# Editing a nanobody against a Caulobacter STY0301 family protein

The target is a STY0301 family protein from Caulobacter, or possibly one domain of it: MRRYLLSMIAVGTMMTATAAHAVQMSCPASQKSKALNAASLFDGPPEGMVELRPEEGKEKNGLLRTYWMLGDIHKAGRVPHLVCGYEDGGQVVMKLGKTVRACIRFVRTDKKGASSVFSVRCE

The starting nanobody, numbered sequentially rather than by an antibody scheme, is: QVQLVESGGGLVRPGGSLRLSCAASGSTFSIYSMGWYRQAPGKQRELVARIFTSGITFYADSVKGRFTISRDNAKNAVYLQMNSLKPEDTAVYYCNARDGVSSSTQYWGQGTQVTVSS

Backbone model:
Amino acid sequence: MRRYLLSMIAVGTMMTATAAHAVQMSCPASQKSKALNAASLFDGPPEGMVELRPEEGKEKNGLLRTYWMLGDIHKAGRVPHLVCGYEDGGQVVMKLGKTVRACIRFVRTDKKGASSVFSVRCE
Amino acid sequence: QVQLVESGGGLVRPGGSLRLSCAASGSTFSIYSMGWYRQAPGKQRELVARIFTSGITFYADSVKGRFTISRDNAKNAVYLQMNSLKPEDTAVYYCNARDGVSSSTQYWGQGTQVTVSS
């Protein structure tokens, strides 16, 4: 469980609003009735061609997790971009603001060994 | 180290199609971002299309909807399907491989001539 707390009230005080690790951005599951099948993150605009290598996590519920931590890009004053790809070749590009700290990409492998991106969540 | 060899160029009439192939050998192909560039006489080499390790693609505006880049990691190959060719597509087309992490290190093929002419 990713955890991010808004704040903790000091001694003898009530808790402030909990830090919610809500999904701030995600790839739409479909575009023009075509399913999501690819996604990646870029350091800066994708035209600059700096694709970020994700870290690999463990498989869970048949989905391999891969992820990116975005803090260093934000500290450098650059803007990470999420690109979502669909079965028809369509793509969506989304700028990720400074409040987005990480993205997790879930990859599904079918019985024939073909892999596709099931979903991406950025929090 | 990657060696790249292009093929599939030739002479075609306007409105025709060609399919370029680029065979890669050497290092593991799947870690490279692959691209097609072109250079017409007297012009700078320009990006035509790129396909990243993730499968995400980019196209120059002048070729969107007409050209399709694809890759086959099992065959260590990248392809450029060129449809609805125009005289302004005439150029030498080069295959390019780039380490996807940020390296200035790139590899280029020898080029293949595409000529679109009546």
């Amino acid at each position: 469980m990713r955890r991010y707390l808004l704040s903790m009230i000091a001694v003898g005080t009530m808790m402030t609003a909990t830090a919610a690790h809500a999904v701030q951005m995600s790839c739409p599951a479909s575009q023009k009735s075509k399913a999501l099948n690819a996604a990646s993150l870029f350091d800066g605009p994708p035209e600059g061609m700096v694709e970020l290598r994700p870290e690999e996590g463990k498989e869970k519920n048949g989905l391999l997790r891969t992820y990116w931590m975005l803090g260093d890009i934000h500290k450098a004053g650059r803007v990470p971009h999420l690109v979502c790809g669909y079965e028809d070749g369509g793509q969506v590009v989304m700028k990720l603001g400074k409040t987005v700290r990480a993205c997790i990409r879930f990859v599904r492998t079918d019985k024939k060994g073909a892999s596709s991106v099931f979903s991406v969540r950025c929090e | 180290q990657v060696q790249l060899v292009e093929s599939g160029g030739g002479l075609v009439r306007p409105g025709g199609s060609l399919r370029l192939s680029c065979a890669a050998s050497g290092s593991t192909f799947s870690i490279y971002s692959m691209g097609w560039y072109r250079q017409a006489p007297g012009k700078q080499r320009e990006l035509v299309a790129r396909i990243f390790t993730s499968g995400i693609t980019f196209y120059a505006d002048s070729v969107k909807g007409r050209f399709t880049i694809s890759r086959d990691n099992a065959k260590n190959a990248v392809y450029l399907q060129m449809n609805s060719l125009k005289p302004e597509d005439t150029a030498v087309y080069y295959c390019n491989a780039r380490d996807g992490v940020s390296s200035s290190t790139q590899y280029w093929g020898q080029g293949t001539q595409v000529t679109v002419s009546s």

Every structure and binding outcome here is a computed prediction, with nothing measured in the lab.

1. What would you expect from applying F58N+G100S to the binder? Expect much weaker binding. In the starting design, Phe58 in CDR2 rests against the target's Pro46, while Gly100 in CDR3 has no lasting contact. The variant cannot be placed on the target with confidence. Losing an aromatic ring beside proline is a plausible cause, but so is stiffening CDR3 by replacing its glycine. The starting design remains the current lead.

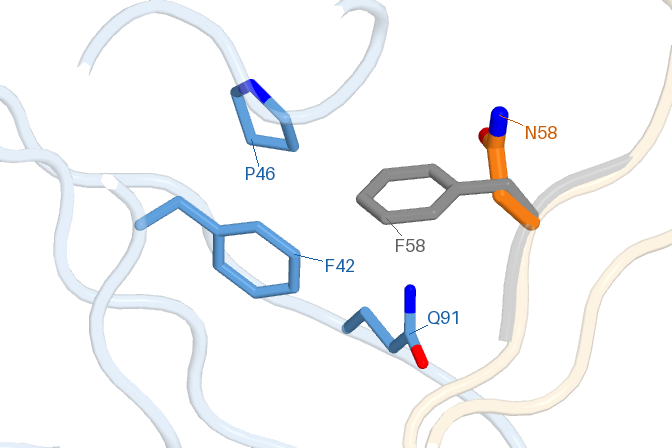
F58N overlaid on the earlier pose near target Phe42, Pro46 and Gln91, with the old side chain gray, the new one orange and target residues blue. In every panel, a dashed line is a polar contact in that particular model; a bond that most other predictions lack is treated as absent in the text.

2. Does predicted binding survive I56H+R98S intact? No, it weakens sharply. Ile56 in CDR2 sits on a nonpolar patch formed by target Ala38, Ala39, Phe42 and Val83, whereas Arg98 in CDR3 only grazes target Met49. No reliable pose emerges after the edits. A polar histidine seems a poor match for that patch, though this step cannot separate its effect from the loss of the arginine.

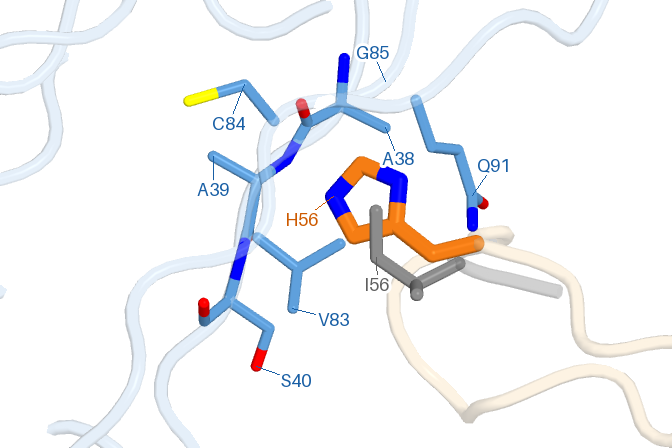
I56H overlaid on the earlier pose near target Ala38, Ala39, Val83 and Gln91.

3. Is the S54A+S103G variant predicted to be the better binder? No, it is predicted to be far worse. Ser54 in CDR2 hydrogen-bonds to target Glu51, and alanine has no hydroxyl to do that job. Ser103 in CDR3 makes no consistent contact, but glycine there could loosen the loop. Either edit may explain why the model finds no convincing placement.

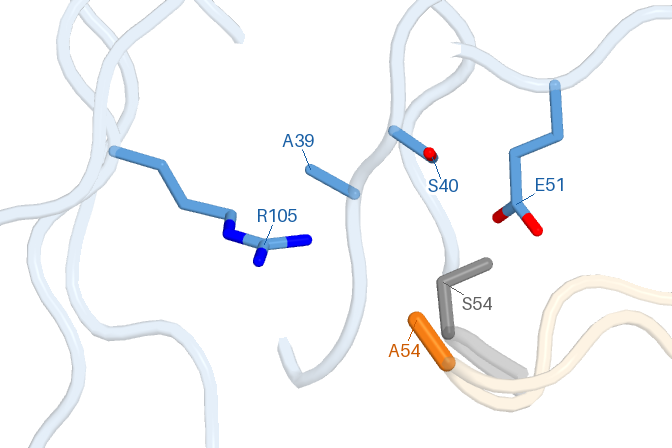
S54A overlaid on the earlier pose near target Ala39, Ser40, Glu51 and Arg105.

4. If we introduce I56V, should we expect the binder to improve? No, expect a steep decline. Valine keeps isoleucine's branched, oily character and is just one carbon smaller, yet the pose becomes uncertain. With no second edit involved, this suggests that the patch around target Ala38, Ala39, Phe42 and Val83 needs enough bulk to fill it, as well as nonpolar chemistry.

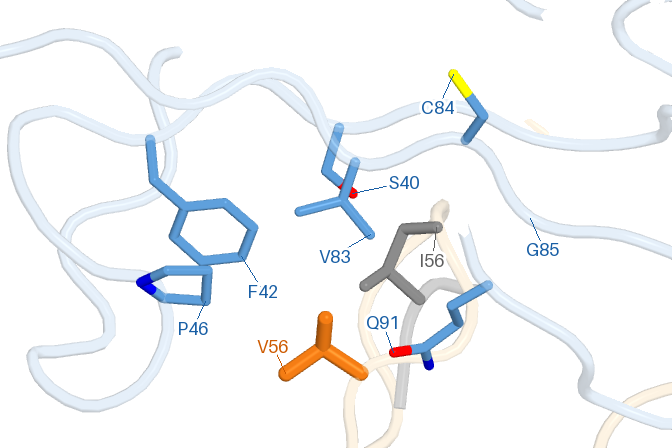
I56V beside target Ser40, Phe42, Val83 and Gln91.

5. What should we expect from F58W+D99N? Stronger binding, probably. Where Phe58 touched target Pro46, the broader Trp58 lies against Glu47 and Met49 in the same target loop. Position 99 in CDR3 only brushes target Arg53, whether it holds aspartate or asparagine. The contacts point toward tryptophan's larger surface, but neither edit is tested alone. Both are carried forward in the current lead.

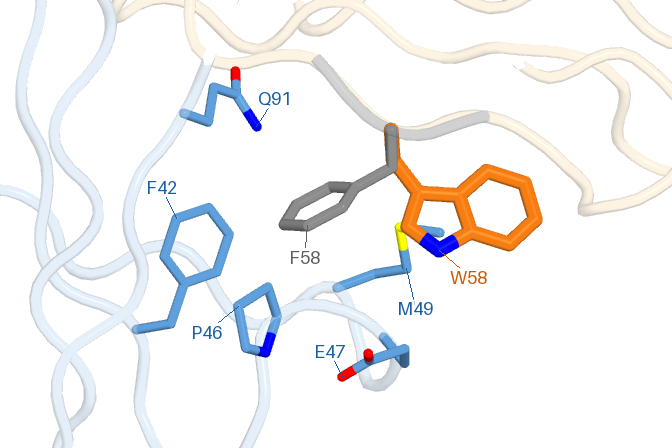
F58W beside target Pro46, Glu47 and Met49.

6. Does binding come through F52L intact in the model? No, it weakens greatly. Phe52 in CDR2 spans target Phe42, Met49 and Glu51, while the smaller leucine keeps only Phe42. The surrounding interface shifts too. Binder Ile31 and Arg50 pick up contacts, and Ser54 switches from target Glu51 to Ser40, but Ile56 leaves target Phe42 and Thr57 loses a hydrogen bond to target Gln91. Leucine appears too short to bridge the site.

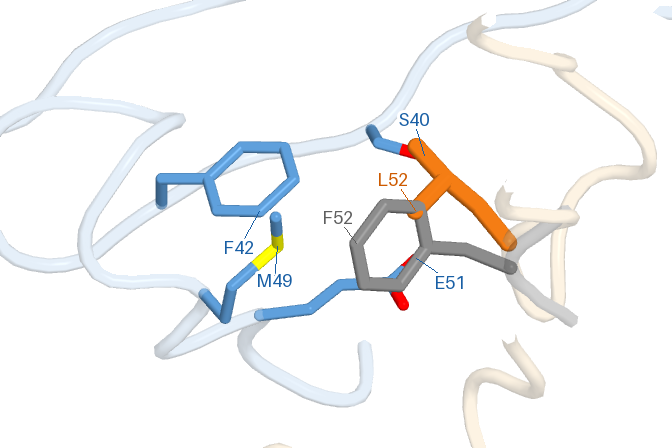
F52L beside target Phe42, Met49 and Glu51.

7. Is S54Y predicted to make a better binder? No, it is predicted to be worse. The hydrogen bond from Ser54 to target Glu51 gives way to a tyrosine ring leaning on target Arg105. Tyrosine also has a hydroxyl, but holds it much farther from the backbone. The new contact apparently does not repay the loss of a short, well-placed polar group.

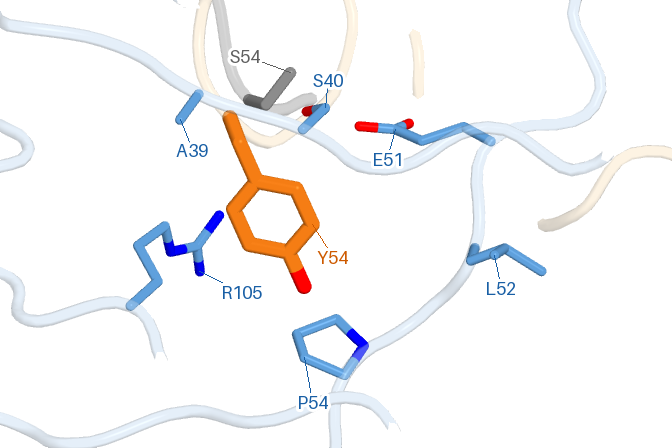
S54Y near target Ser40, Glu51 and Arg105.

8. Should we expect an improvement from T53S? No, expect a decline. Thr53 in CDR2 hydrogen-bonds to target Glu51, and serine does the same, so the contacts do not explain the result. Threonine's extra methyl group may help hold the hydroxyl or the loop in position.

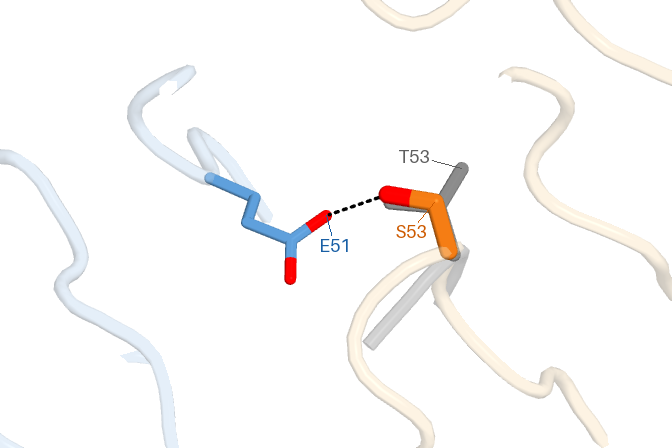
T53S beside target Glu51.

9. What would you expect if the binder carried F52I? Expect much weaker binding. Phenylalanine's contacts with target Phe42, Met49 and Glu51 give way to a complex the model cannot settle on. Isoleucine branches close to the backbone and, like leucine, lacks the ring's reach. Being hydrophobic does not seem to be enough at this position.

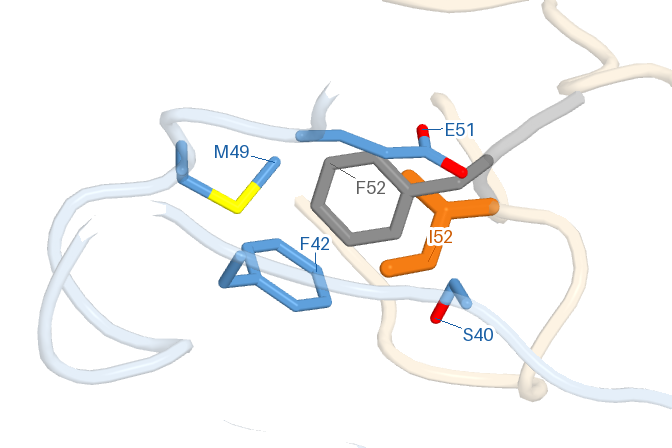
F52I beside target Phe42, Met49 and Glu51.

10. Does predicted binding hold up under F52Q? Yes, and it improves. Glutamine still lies against target Phe42 and Glu51, and its amide adds hydrogen bonds to the backbone of target Met49 and Glu51, which a phenyl ring cannot form. Binder Arg50 now hydrogen-bonds to the target's Gly48 backbone and touches Val50, while framework Leu47 moves from target Met49 to Gly48. These gains seem to outweigh Ser54 losing target Glu51 and Ile56 losing target Phe42. Gln52 joins the current lead.

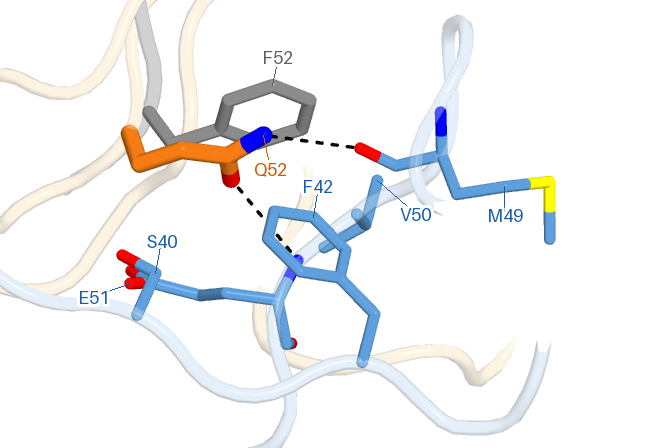
F52Q beside target Phe42, Met49, Val50 and Glu51.

11. Is the R50S variant predicted to bind better? No, far worse. Binder Arg50 in CDR2 reaches the target's Gly48 backbone and rests on Val50, whereas serine only touches target Met49. Binder Leu47 slips back to Met49, and Gln52 loses its hydrogen bonds to the target backbone. The long arginine therefore seems to support a whole arrangement of contacts along this target loop.

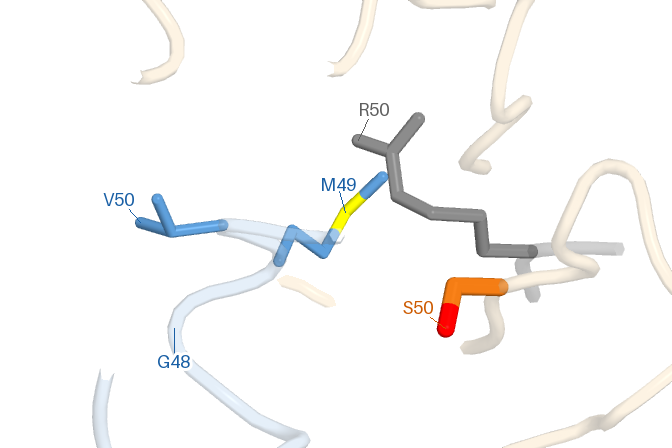
R50S beside target Gly48, Met49 and Val50.

12. If we introduce S33R, should the binder improve? No, expect a large decline. Ser33 in CDR1 hydrogen-bonds to target Glu51. Arginine could in principle form a salt bridge with that glutamate, but the variant has no dependable pose. A likely reason is space, since several binder side chains already crowd around Glu51.

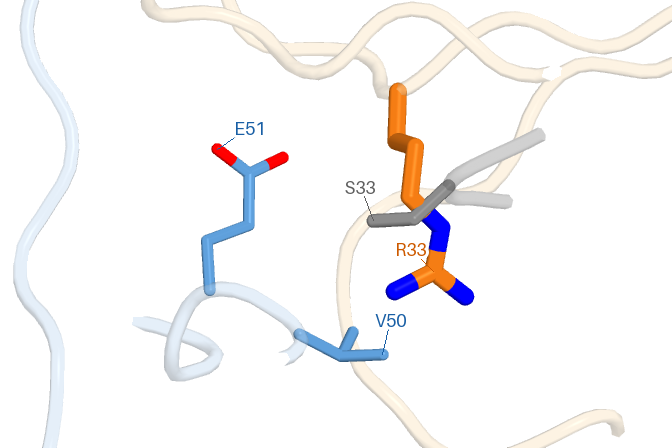
S33R beside target Val50 and Glu51.

13. What should we expect from S54R? Much weaker binding, most likely. In the current lead, Ser54 hydrogen-bonds to target Ser40. With arginine in its place, the model cannot position the binder confidently. Bulk may be the problem, as it may be for tyrosine, and a positive charge near target Arg105 could add to it.

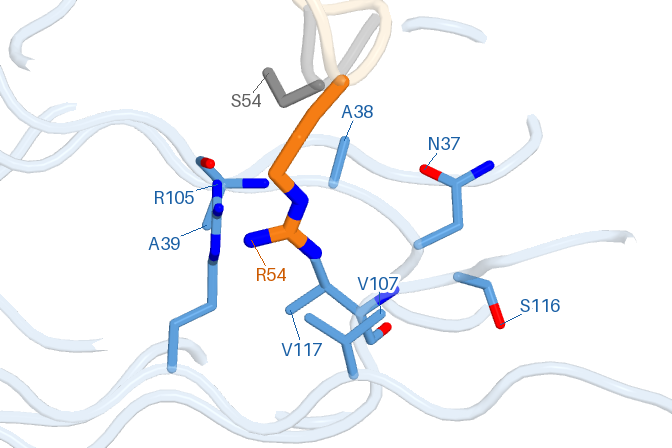
S54R overlaid on the earlier pose near target Asn37, Ala38, Ala39 and Arg105.

14. Does modelled binding survive Q52F+G100L intact? No, it drops sharply. The restored Phe52 contacts target Phe42, Met49 and Glu51 but gives up glutamine's bonds to their loop's backbone. Leu100 presses on target Glu51 and Arg53, where glycine only skimmed Val50 and Glu51. Binder Ser54 and Ile56 recover their earlier partners, while Leu47 and Arg50 lose their hold around target Gly48. The reversal undoes the gain of step 10, and a nonpolar leucine between charged residues may add to the cost.

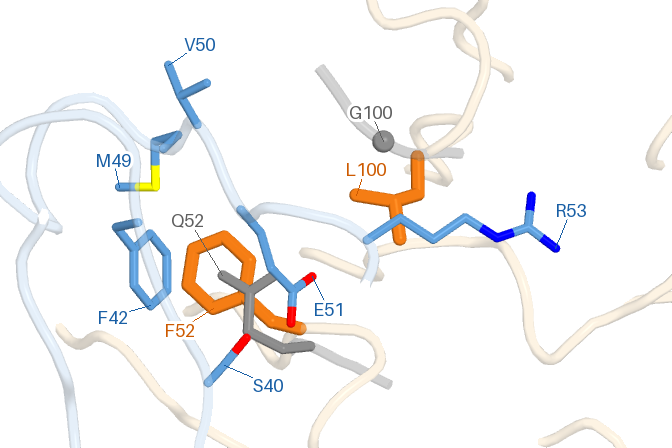
Q52F+G100L near target Phe42, Met49, Val50, Glu51 and Arg53.

15. Is V101A predicted to give the better binder? Yes, it is predicted to be better. Val101 in CDR3 makes only glancing contact with target Val50, Glu51 and Leu52. Alanine settles against Val50, and its backbone hydrogen-bonds to that of target Glu51. Binder Ser54 also gains a bond to the target's Ala39 backbone. The smaller side chain probably lets the main chains draw closer, and the current lead takes on Ala101.

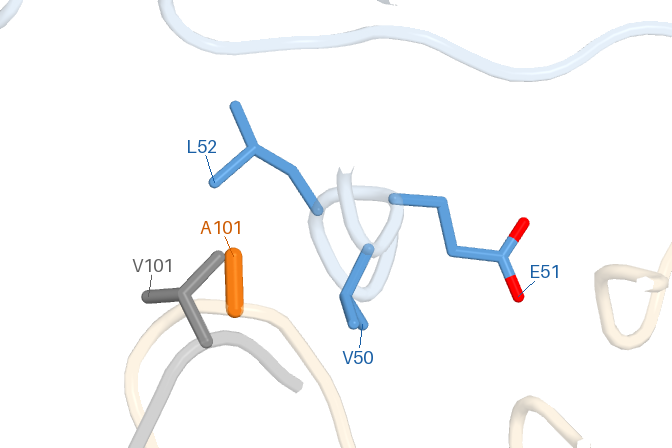
V101A beside target Val50, Glu51 and Leu52.

16. Would we expect Q52N to improve the binder? No, expect a severe decline. Asparagine offers the same amide as glutamine on a side chain one carbon shorter, and no trustworthy pose results. Presumably it cannot both lie against target Phe42 and reach the backbone of target Met49 and Glu51. As with leucine and isoleucine, length seems to matter.

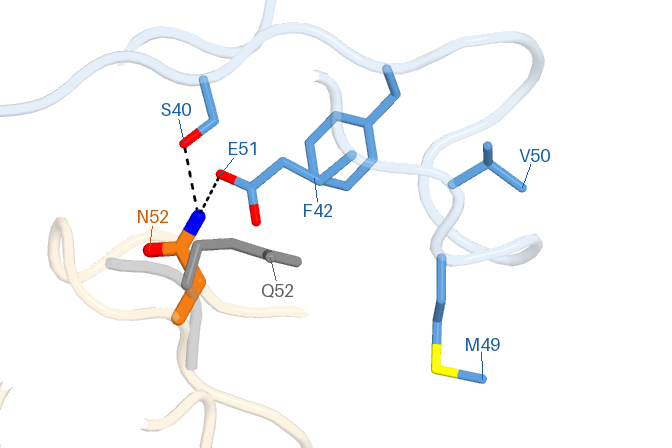
Q52N beside target Phe42, Met49 and Glu51.

17. What would you expect from N99G? Expect roughly unchanged binding. By now Asn99 in CDR3 hydrogen-bonds to target Arg53, while glycine gives that up and only grazes target Val50. The bond apparently contributes little, perhaps because water can satisfy the same polar groups. The current lead keeps Asn99.

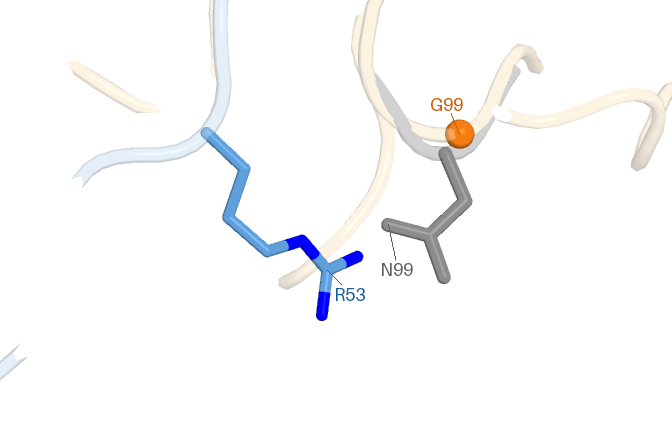
N99G beside target Arg53.

The best design overall is the one from step 15, carrying F52Q+F58W+D99N+V101A. It is predicted to bind far better than the starting nanobody, with a confidently modelled interface.

Its sequence is: QVQLVESGGGLVRPGGSLRLSCAASGSTFSIYSMGWYRQAPGKQRELVARIQTSGITWYADSVKGRFTISRDNAKNAVYLQMNSLKPEDTAVYYCNARNGASSSTQYWGQGTQVTVSS

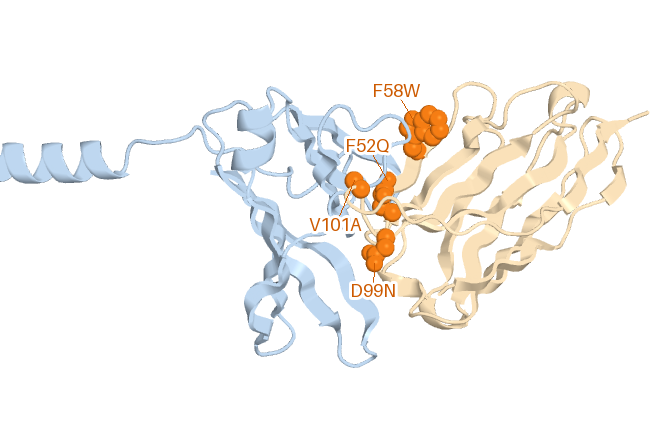
The final complex, with the target pale blue, the binder pale orange and side chains that differ from the start as orange spheres.

So what does this target want from a binder? The predictions favor a close grip on its loop from Glu47 to Arg53, especially the backbone. CDR2 carries most of the interface. Position 52 does best with glutamine, which combines reach with an amide that can bond to target Met49 and Glu51. Position 50 needs a long hydrogen-bond donor such as arginine to engage target Gly48. Beside them, binder Leu47 and a broad aromatic at 58 cover the same loop, though tryptophan's benefit is seen only together with D99N.

On the neighboring target strands, the predictions favor a full-sized isoleucine at binder position 56 against Ala38, Ala39 and Val83, with the binder's Thr57 backbone bonding to target Gln91. Compact hydroxyl side chains suit the tight polar spots: serine at 33 and 54, and threonine at 53. In CDR3, a small alanine at 101 allows backbone pairing with target Glu51, while position 99 tolerates losing its side chain.

The predictions argue against shorter side chains at binder positions 50, 52 and 56, bulky ones at 33 and 54, and trimming Thr53 to serine. Gly100 is prudent to keep, although it is never changed alone. Even conservative swaps deserve caution here, because a single carbon of length can decide whether the modelled interface holds.